# Reshaping a minibinder for NusB, side chain by side chain

The target is the transcription antitermination protein NusB from Gammaproteobacteria.

Target sequence: MPTEQKSNAKDQGPKPGAGVSTRHRARRAAIQALYQWQATLQEPAEIARQFDEDAPRMDKTLFKELLFGTLAELEAIDAALTPHLDRDITKVDPVERAVLRLAAFELTRRLEVPLGVVLNEAVELAKTFGAESGHRYVNGVLDKLATDVRPEAGAVRTKRKSR

Starting binder: MTIKEIFEAAENGASPSEIERMLIELMRERNLTVKDAEDLVEEYGKEGDAESRWILKFLLMKIRQQ

Folding the sequences together gives this model.
């Protein structure tokens, strides 16, 4: 058992949620931080500080990369998403919007993350934070974006019908 | 329903949807505004698990926008 945890908090093993990876926790925090940014437009560094203070189970490096990277690339990310949306990105549900933006950042800028991981994480985040069927919309949009930006996505898919 | 019960549920892995319903129930039962609930989360968040504090704050922000 880790001996560096505060002894007066609990004298026991890992806290509940042991099945959730530090990287998934970082993505959960990034979604919440992006949602906060969309709602408040606070400085990203100020938002990040609120999440960084007491985050012993989160990959803090990944969290910061996701939050700051997404916002730094936001125009390009929104442009990459736009052809696959049914409305302006600012009219997309704010939770779905945050999930789409985060996933698009990973699809386009973090090529070392396998496509299936990005898509699975995005659907799970949409289920976790969003309305009941929002994850279907997220999956559909990201599936199309992945075809644009990840060559392996097209290799296993049925050819699109001609329009 | 108490704010401590909601934090405990979050720490034990309750889904955000369940926590949201608990927050709405707390607010309805005690005639609290979203601001009142935010103040409770801030007060208890100083002592609680960080991830639970974040999810409760997120859900209240979401409720405010509805």
């Amino acid at each position: 058992m880790p001996t560096e945890q505060k002894s007066n908090a609990k004298d026991q093993g890992p806290k509940p949620g042991a099945g959730v990876s530090t990287r998934h926790r970082a993505r959960r925090a990034a979604i919440q931080a992006l949602y906060q940014w969309q709602a408040t437009l606070q400085e990203p560094a100020e938002i990040a500080r609120q999440f960084d203070e007491d985050a012993p189970r989160m990959d803090k490096t990944l969290f910061k990369e996701l939050l700051f990277g997404t916002l730094a690339e936001l125009e390009a990310i929104d442009a990459a998403l736009t052809p696959h949306l049914d409305r302006d990105i600012t009219k997309v549900d704010p939770v779905e919007r945050a999930v789409l933006r985060l996933a698009a950042f990973e699809l386009t800028r973090r090529l070392e993350v396998p496509l299936g991981v990005v898509l699975n994480e995005a659907v799970e985040l949409a289920k976790t934070f969003g309305a009941e069927s929002g994850h279907r919309y997220v999956n559909g949009v990201l599936d199309k974006l992945a075809t644009d930006v990840r060559p392996e996505a097209g290799a296993v898919r049925t050819k699109r019908k001609s329009r | 329903m108490t704010i401590k019960e909601i934090f405990e549920a979050a720490e034990n892995g309750a889904s955000p949807s369940e926590i949201e319903r608990m927050l709405i129930e707390l607010m309805r039962e005690r005639n609290l505004t979203v601001k009142d609930a935010e103040d409770l989360v801030e007060e208890y968040g100083k002592e609680g698990d960080a991830e639970s504090r974040w999810i409760l704050k997120f859900l209240l922000m979401k409720i405010r926008q509805q």

Every structure and binding outcome here is a prediction from a modeled interface, with nothing measured.

## 1. Arginine 53 to tyrosine

If the binder's arginine 53 is replaced by tyrosine, the complex is predicted to form far less readily. In the starting design, our first baseline, Arg53 sits on helix 4 and makes a salt bridge with the target's Asp54. The mutant has no reliable docked structure. Tyrosine is neutral and stiffer than arginine, so losing a flexible partner for that negative charge is a plausible cause. Arg53 stays.

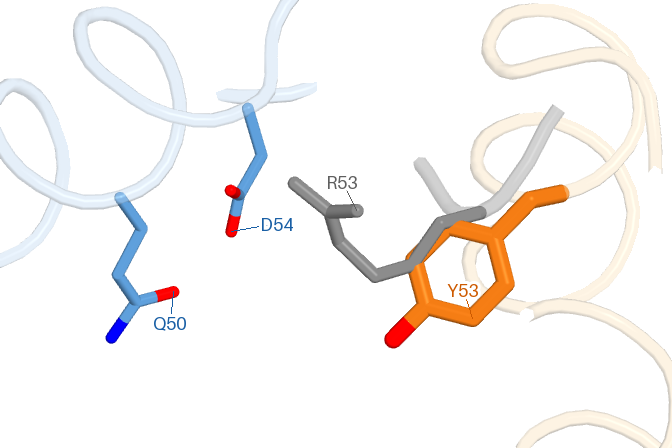
Arginine 53 to tyrosine near the target's Gln50 and Asp54, with the old side chain gray, the new one orange and target residues blue. Here and below, any dashes link polar atoms that lie close in one sampled model; the discussion ignores those that don't recur across predictions.

## 2. Proline 16 to leucine

Once proline 16 becomes leucine, the modeled interaction persists essentially unaltered. The binder's Pro16, on helix 2, rests against the target's Thr128. Leucine keeps that contact and also reaches the target's Phe129. Either nonpolar side chain seems to suit the spot, but the extra reach brings no clear gain, so the baseline keeps proline.

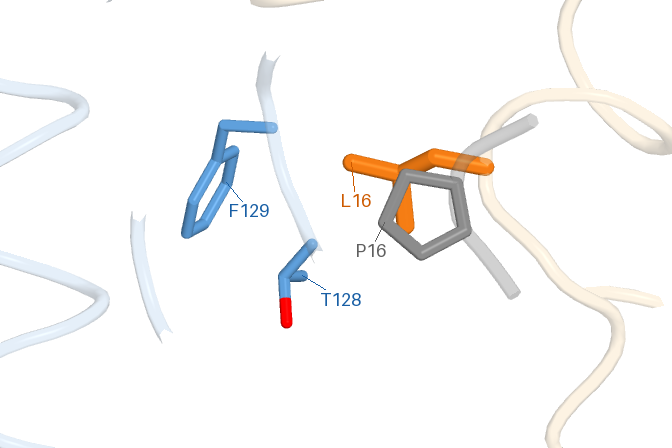
Proline 16 to leucine, with the target's Thr128 and Phe129.

## 3. Tryptophan 54 to tyrosine

The tryptophan 54 to tyrosine mutant is predicted to bind far less strongly. On binder helix 4, Trp54 nestles among the target's Ala29, Phe51, Ala55 and Met58 and hydrogen bonds to the backbone of its Gln50. With tyrosine, the binder's placement becomes uncertain. The smaller ring probably cannot both fill this nonpolar pocket and reproduce the hydrogen bond. Tryptophan is retained.

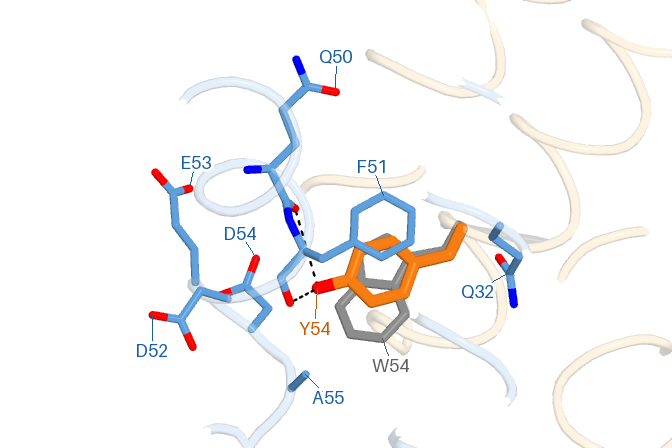
Tryptophan 54 to tyrosine, with the target's Gln32 and the stretch from Gln50 to Ala55.

## 4. Alanine 50 to arginine

In silico, changing alanine 50 to arginine should sharply lower affinity. The binder's Ala50, also on helix 4, lies against the target's Asp54. A positive charge might seem a natural match, yet the mutant yields no dependable complex. There may be too little room for a long side chain where a methyl group sat. The baseline is unchanged.

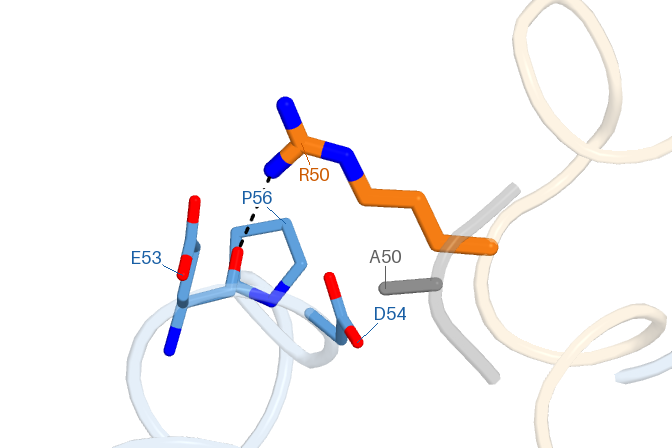
Alanine 50 to arginine, beside the target's Glu53, Asp54 and Pro56.

## 5. Serine 17 to lysine

With serine 17 changed to lysine, the binder's predicted hold on the target tightens. Neither side chain at this helix 2 position touches the target consistently, so the contacts do not explain the gain. Lysine's long, charged arm could form passing polar interactions, though that is conjecture. Lys17 joins the baseline.

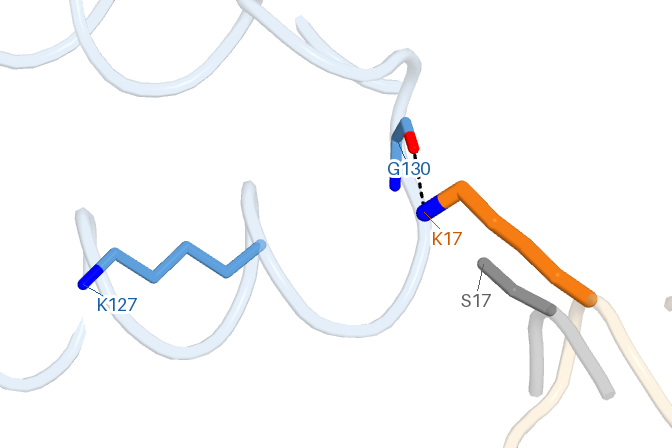
Serine 17 to lysine, with the target's Lys127 and Gly130.

## 6. Alanine 50 to isoleucine

The modeled interaction between the target and the alanine 50 to isoleucine mutant suffers. Alanine touched the target's Asp54, whereas isoleucine leans on its Glu53.

Other contacts shift too. The binder's Pro16 reaches the target's Phe129, and its Lys17 hydrogen bonds to the backbone of the target's Lys127. Meanwhile the binder's Asp49 loses a salt bridge to the target's Arg57, and the backbone of its Ile55 loses a hydrogen bond to the target's Gln32. Such scattered changes suggest that the extra bulk nudges the whole binder. Alanine stays.

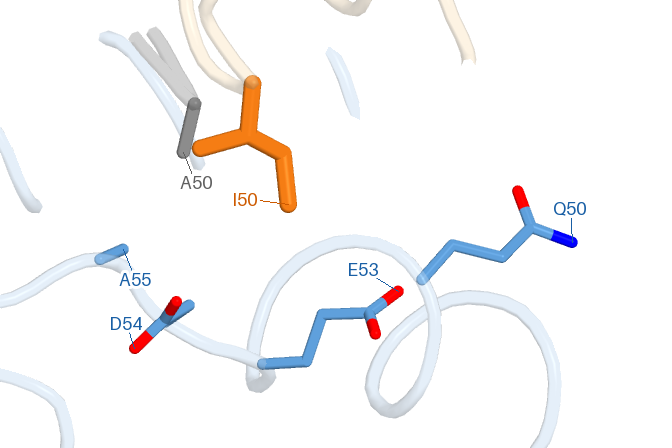
Alanine 50 to isoleucine, with the target's Gln50, Glu53, Asp54 and Ala55.

## 7. Phenylalanine 58 to glutamate

If phenylalanine 58 gives way to glutamate, the complex is expected to form much less readily. From binder helix 4, the Phe58 ring fits against the target's Gln32, Tyr35, Val95 and Phe129. The mutant cannot be docked with any certainty. Glutamate removes the ring and brings a charge to a largely nonpolar patch, where shedding water would likely be costly. The baseline keeps Phe58.

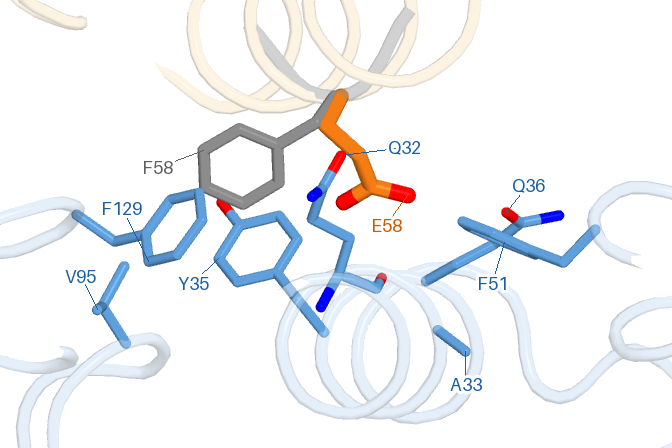
Phenylalanine 58 to glutamate, laid onto the earlier design's pose, with target residues including Gln32, Tyr35, Val95 and Phe129.

## 8. Lysine 17 to tyrosine

Once lysine 17 is swapped for tyrosine, the predicted interaction weakens greatly. The binder's Lys17 has no persistent target contact in the baseline, yet the mutant lacks a trustworthy binding position, so the contacts offer no explanation. Since serine and lysine are both accommodated, a broad, rigid ring may be the difficulty. Lysine remains.

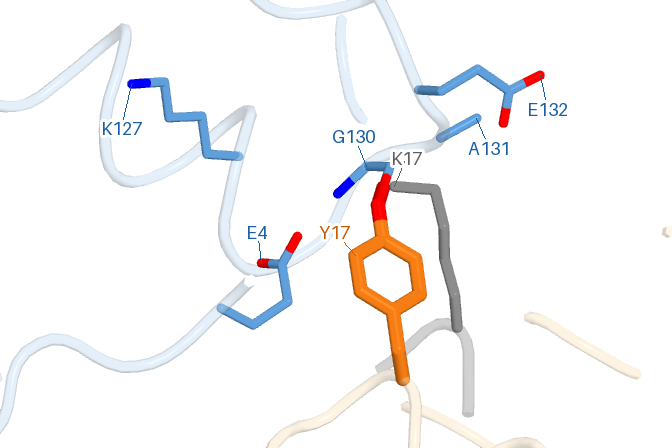
Lysine 17 to tyrosine, with target residues including Lys127, Gly130 and Glu132.

## 9. Phenylalanine 58 to tryptophan

The phenylalanine 58 to tryptophan mutant probably binds less strongly, going by the prediction. Tryptophan meets the same target residues, Gln32, Tyr35, Val95 and Phe129, but the backbone of the binder's Ile55 loses its hydrogen bond to Gln32. The larger ring appears to keep the aromatic contact while fitting less comfortably, and it is not adopted.

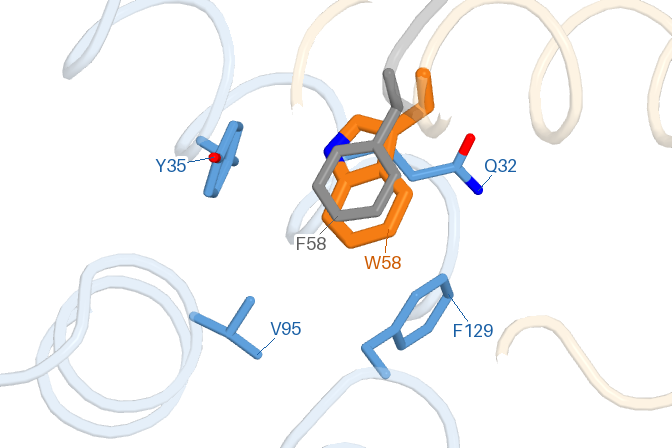
Phenylalanine 58 to tryptophan, among the target's Gln32, Tyr35, Val95 and Phe129.

## 10. Methionine 61 to leucine

In silico, replacing methionine 61 with leucine should raise affinity substantially. Further along binder helix 4, Met61 lies across the target's Tyr35, Gln36 and Ala39. Leucine keeps these neighbors and adds the target's Thr40. It is similar in size but branched and less flexible, so it may cover the patch well while giving up less freedom on binding.

The gain comes even though the binder's Asp49 loses its salt bridge to the target's Arg57, which suggests that this pairing is dispensable. Leu61 enters the baseline alongside Lys17.

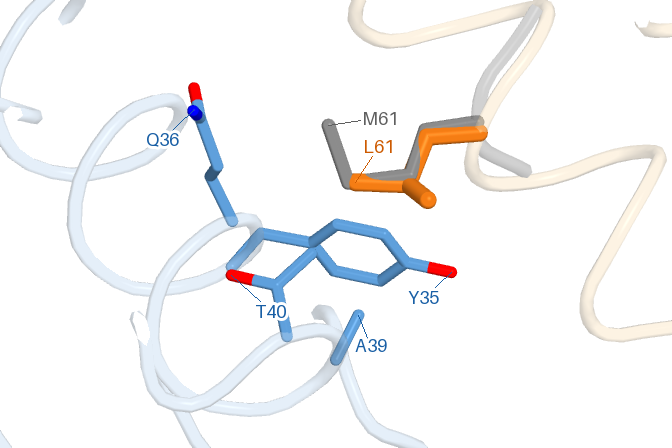
Methionine 61 to leucine, with the target's Tyr35, Gln36, Ala39 and Thr40.

## 11. Alanine 50 to isoleucine, with Leu61 present

With alanine 50 changed to isoleucine on this baseline, the binder's modeled grip loosens. This time isoleucine touches the target's Asp54, just as alanine does, so no lost contact accounts for the decline. Taken with the earlier mutants at this position, it points to a preference for a small side chain. Ala50 is kept.

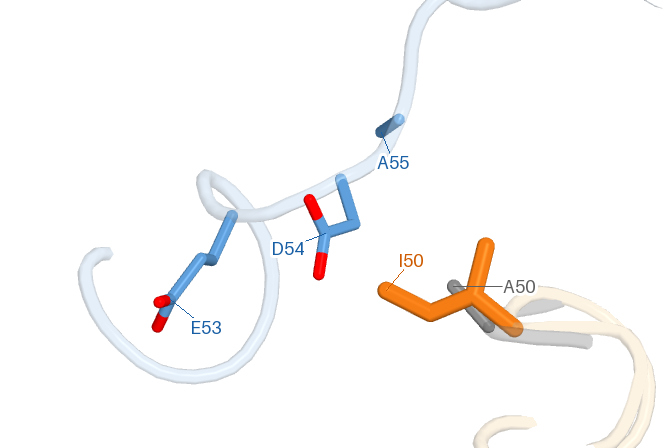
Alanine 50 to isoleucine, near the target's Glu53, Asp54 and Ala55.

## 12. Phenylalanine 58 to tryptophan and leucine 61 to valine

When phenylalanine 58 becomes tryptophan and leucine 61 becomes valine, the predicted interaction suffers badly. In the baseline, Phe58 contacts the target's Gln32, Tyr35 and Phe129, while Leu61 covers its Tyr35, Gln36, Ala39 and Thr40. The mutant finds no convincing arrangement on the target.

Tryptophan alone was unfavorable on an earlier baseline, and valine is shorter than leucine and less suited to a helix. Both may contribute, but their shares cannot be separated. Neither is carried forward.

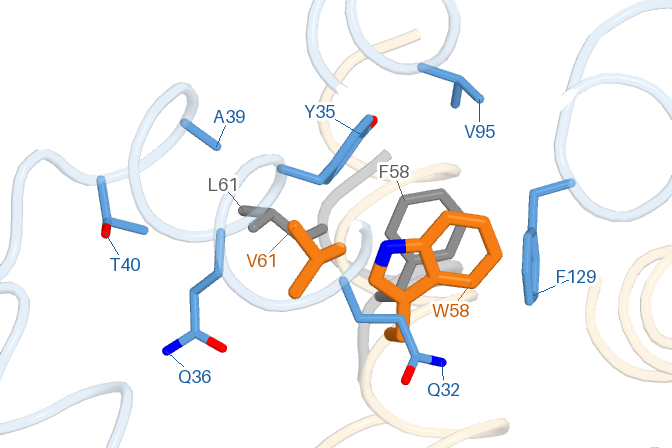
Phenylalanine 58 to tryptophan and leucine 61 to valine, with target residues including Tyr35, Ala39 and Phe129.

## 13. Phenylalanine 58 to tyrosine

If the binder takes tyrosine in place of phenylalanine 58, the complex is predicted to form far less readily. Tyrosine still touches the target's Gln32, Tyr35 and Phe129, so the contacts alone do not reveal why. The only chemical difference is a hydroxyl group, which may crowd the pocket or sit there without a hydrogen bonding partner. Phe58 stays.

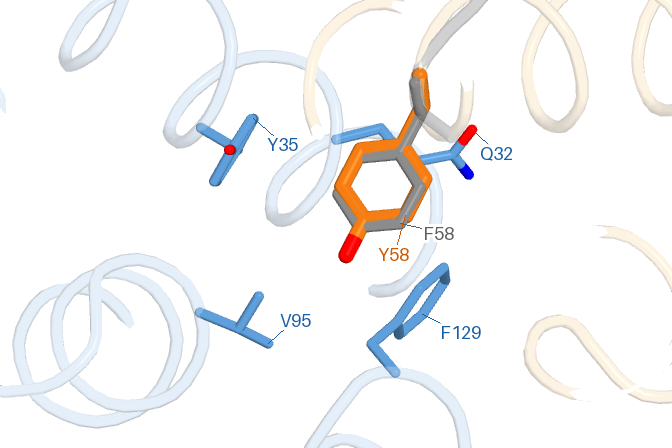
Phenylalanine 58 to tyrosine, with the target's Gln32, Tyr35, Val95 and Phe129.

## 14. Leucine 61 to alanine and glutamine 65 to asparagine

Once leucine 61 becomes alanine and glutamine 65 becomes asparagine, the computed interaction weakens markedly. Leu61 had covered the target's Tyr35, Gln36, Ala39 and Thr40, and Gln65, at the end of binder helix 4, had touched its Ala39. No credible complex emerges for the mutant. Both replacements shorten side chains facing the same patch and may leave it uncovered, although neither can be blamed individually. The baseline keeps both original residues.

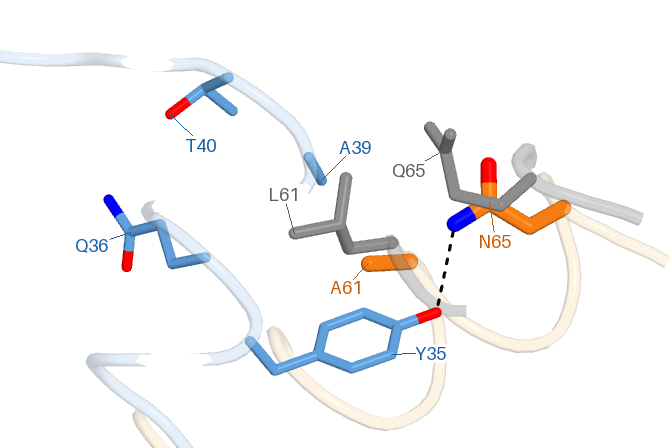
Leucine 61 to alanine and glutamine 65 to asparagine, with the target's Tyr35, Gln36, Ala39 and Thr40.

## 15. Isoleucine 55 to leucine and lysine 57 to arginine

The mutant combining isoleucine 55 to leucine with lysine 57 to arginine is expected to bind more strongly. Both positions lie on binder helix 4. Ile55 pressed against the target's Phe129 and made a backbone hydrogen bond to its Gln32, whereas Leu55 only brushes them. The binder's Lys57 had no lasting contact, and arginine there just grazes the target's Gln50.

These faint contacts do not account for the gain. Leucine generally favors helices more than isoleucine does, and arginine offers more hydrogen bond donors than lysine, but either or both could be responsible. The pair joins the baseline.

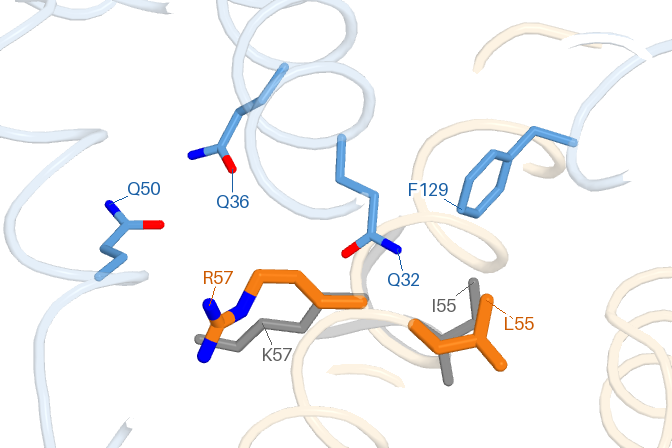
Isoleucine 55 to leucine and lysine 57 to arginine, with the target's Gln32, Gln36, Gln50 and Phe129.

## 16. Arginine 30 to glycine

In silico, changing arginine 30 to glycine should raise affinity. This position on binder helix 2 lies away from the target, and neither residue makes a sustained contact. Any effect is presumably indirect, perhaps through the binder's overall charge or local backbone shape. Gly30 is carried forward.

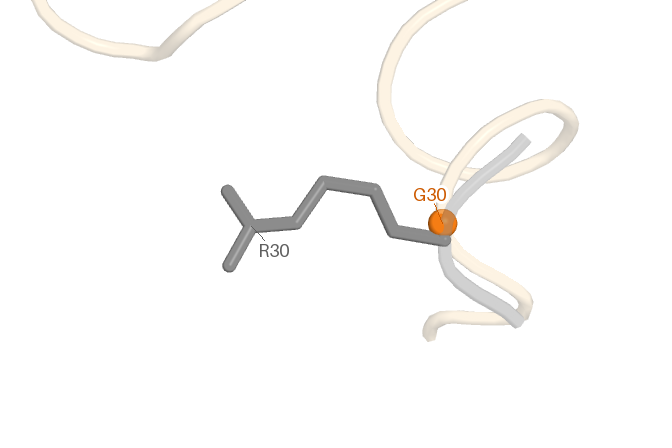
Arginine 30 to glycine, with no target residue close enough to be drawn.

## 17. Asparagine 12 to aspartate and phenylalanine 58 to lysine

With asparagine 12 changed to aspartate and phenylalanine 58 to lysine, the predicted hold loosens drastically. Asn12, on binder helix 1, only skimmed the target's Lys15 and Pro16, while Phe58 sat against its Gln32, Tyr35 and Phe129. The mutant's position on the target is unresolved. A charge in the aromatic pocket is the likelier culprit, given the glutamate result, but aspartate's effect is not isolated. Both replacements are dropped.

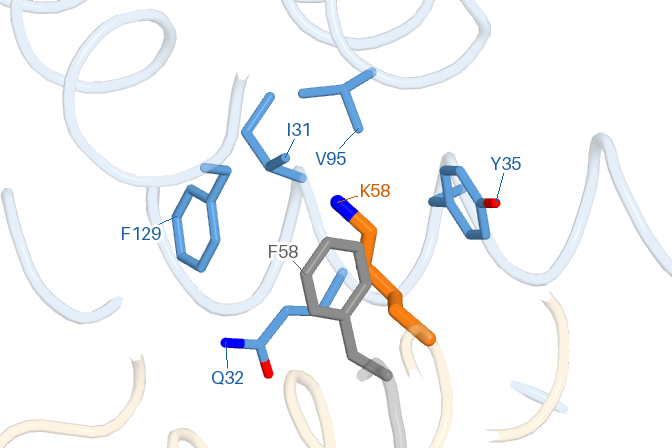
Phenylalanine 58 to lysine, laid onto the earlier design's pose, with the target's Ile31, Gln32, Tyr35, Val95 and Phe129.

## The resulting binder and what NusB favors

The best design is the baseline from mutant 16, carrying Lys17, Gly30, Leu55, Arg57 and Leu61. It is predicted to bind far better than the starting binder, and its interface is modeled with confidence.

Final binder: MTIKEIFEAAENGASPKEIERMLIELMREGNLTVKDAEDLVEEYGKEGDAESRWLLRFLLLKIRQQ

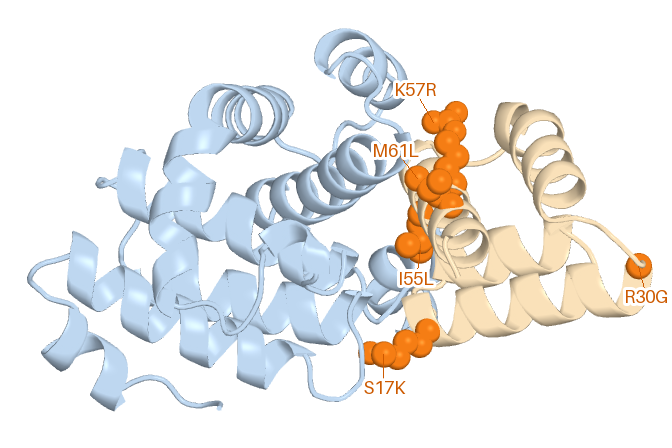
The whole final complex, with the target pale blue, the binder pale orange and the side chains that differ from the start as orange spheres.

The predictions favor an interface carried by nonpolar side chains on binder helix 4. Tryptophan suits position 54, filling the pocket of the target's Ala29, Phe51, Ala55 and Met58 while hydrogen bonding to its Gln50 backbone and Glu53. Phenylalanine suits position 58, against the target's Gln32, Tyr35 and Phe129. Leucine is preferred at 61, over the target's Tyr35, Gln36 and Ala39, with the binder's Lys62 and Gln65 extending that coverage.

Around this core, the models favor complementary charges. In the final complex, the binder's Arg53 and Arg57 pair with the target's Glu53, its Glu51 with the target's Arg25, and its Asp49 with the target's Arg57. On helix 2, Pro16 rests on the target's Thr128 and Phe129, and Lys17 now hydrogen bonds to the backbone of the target's Lys127 and Gly130. Leu55, tested only together with Arg57, and the distant Gly30 are also favored, for less certain reasons.

The predictions argue against extra bulk at binder position 50, tyrosine at 17, 53 or 54, and a charge, hydroxyl or larger ring at 58. Shortening residue 61 also looks risky, though it was only tried alongside other replacements.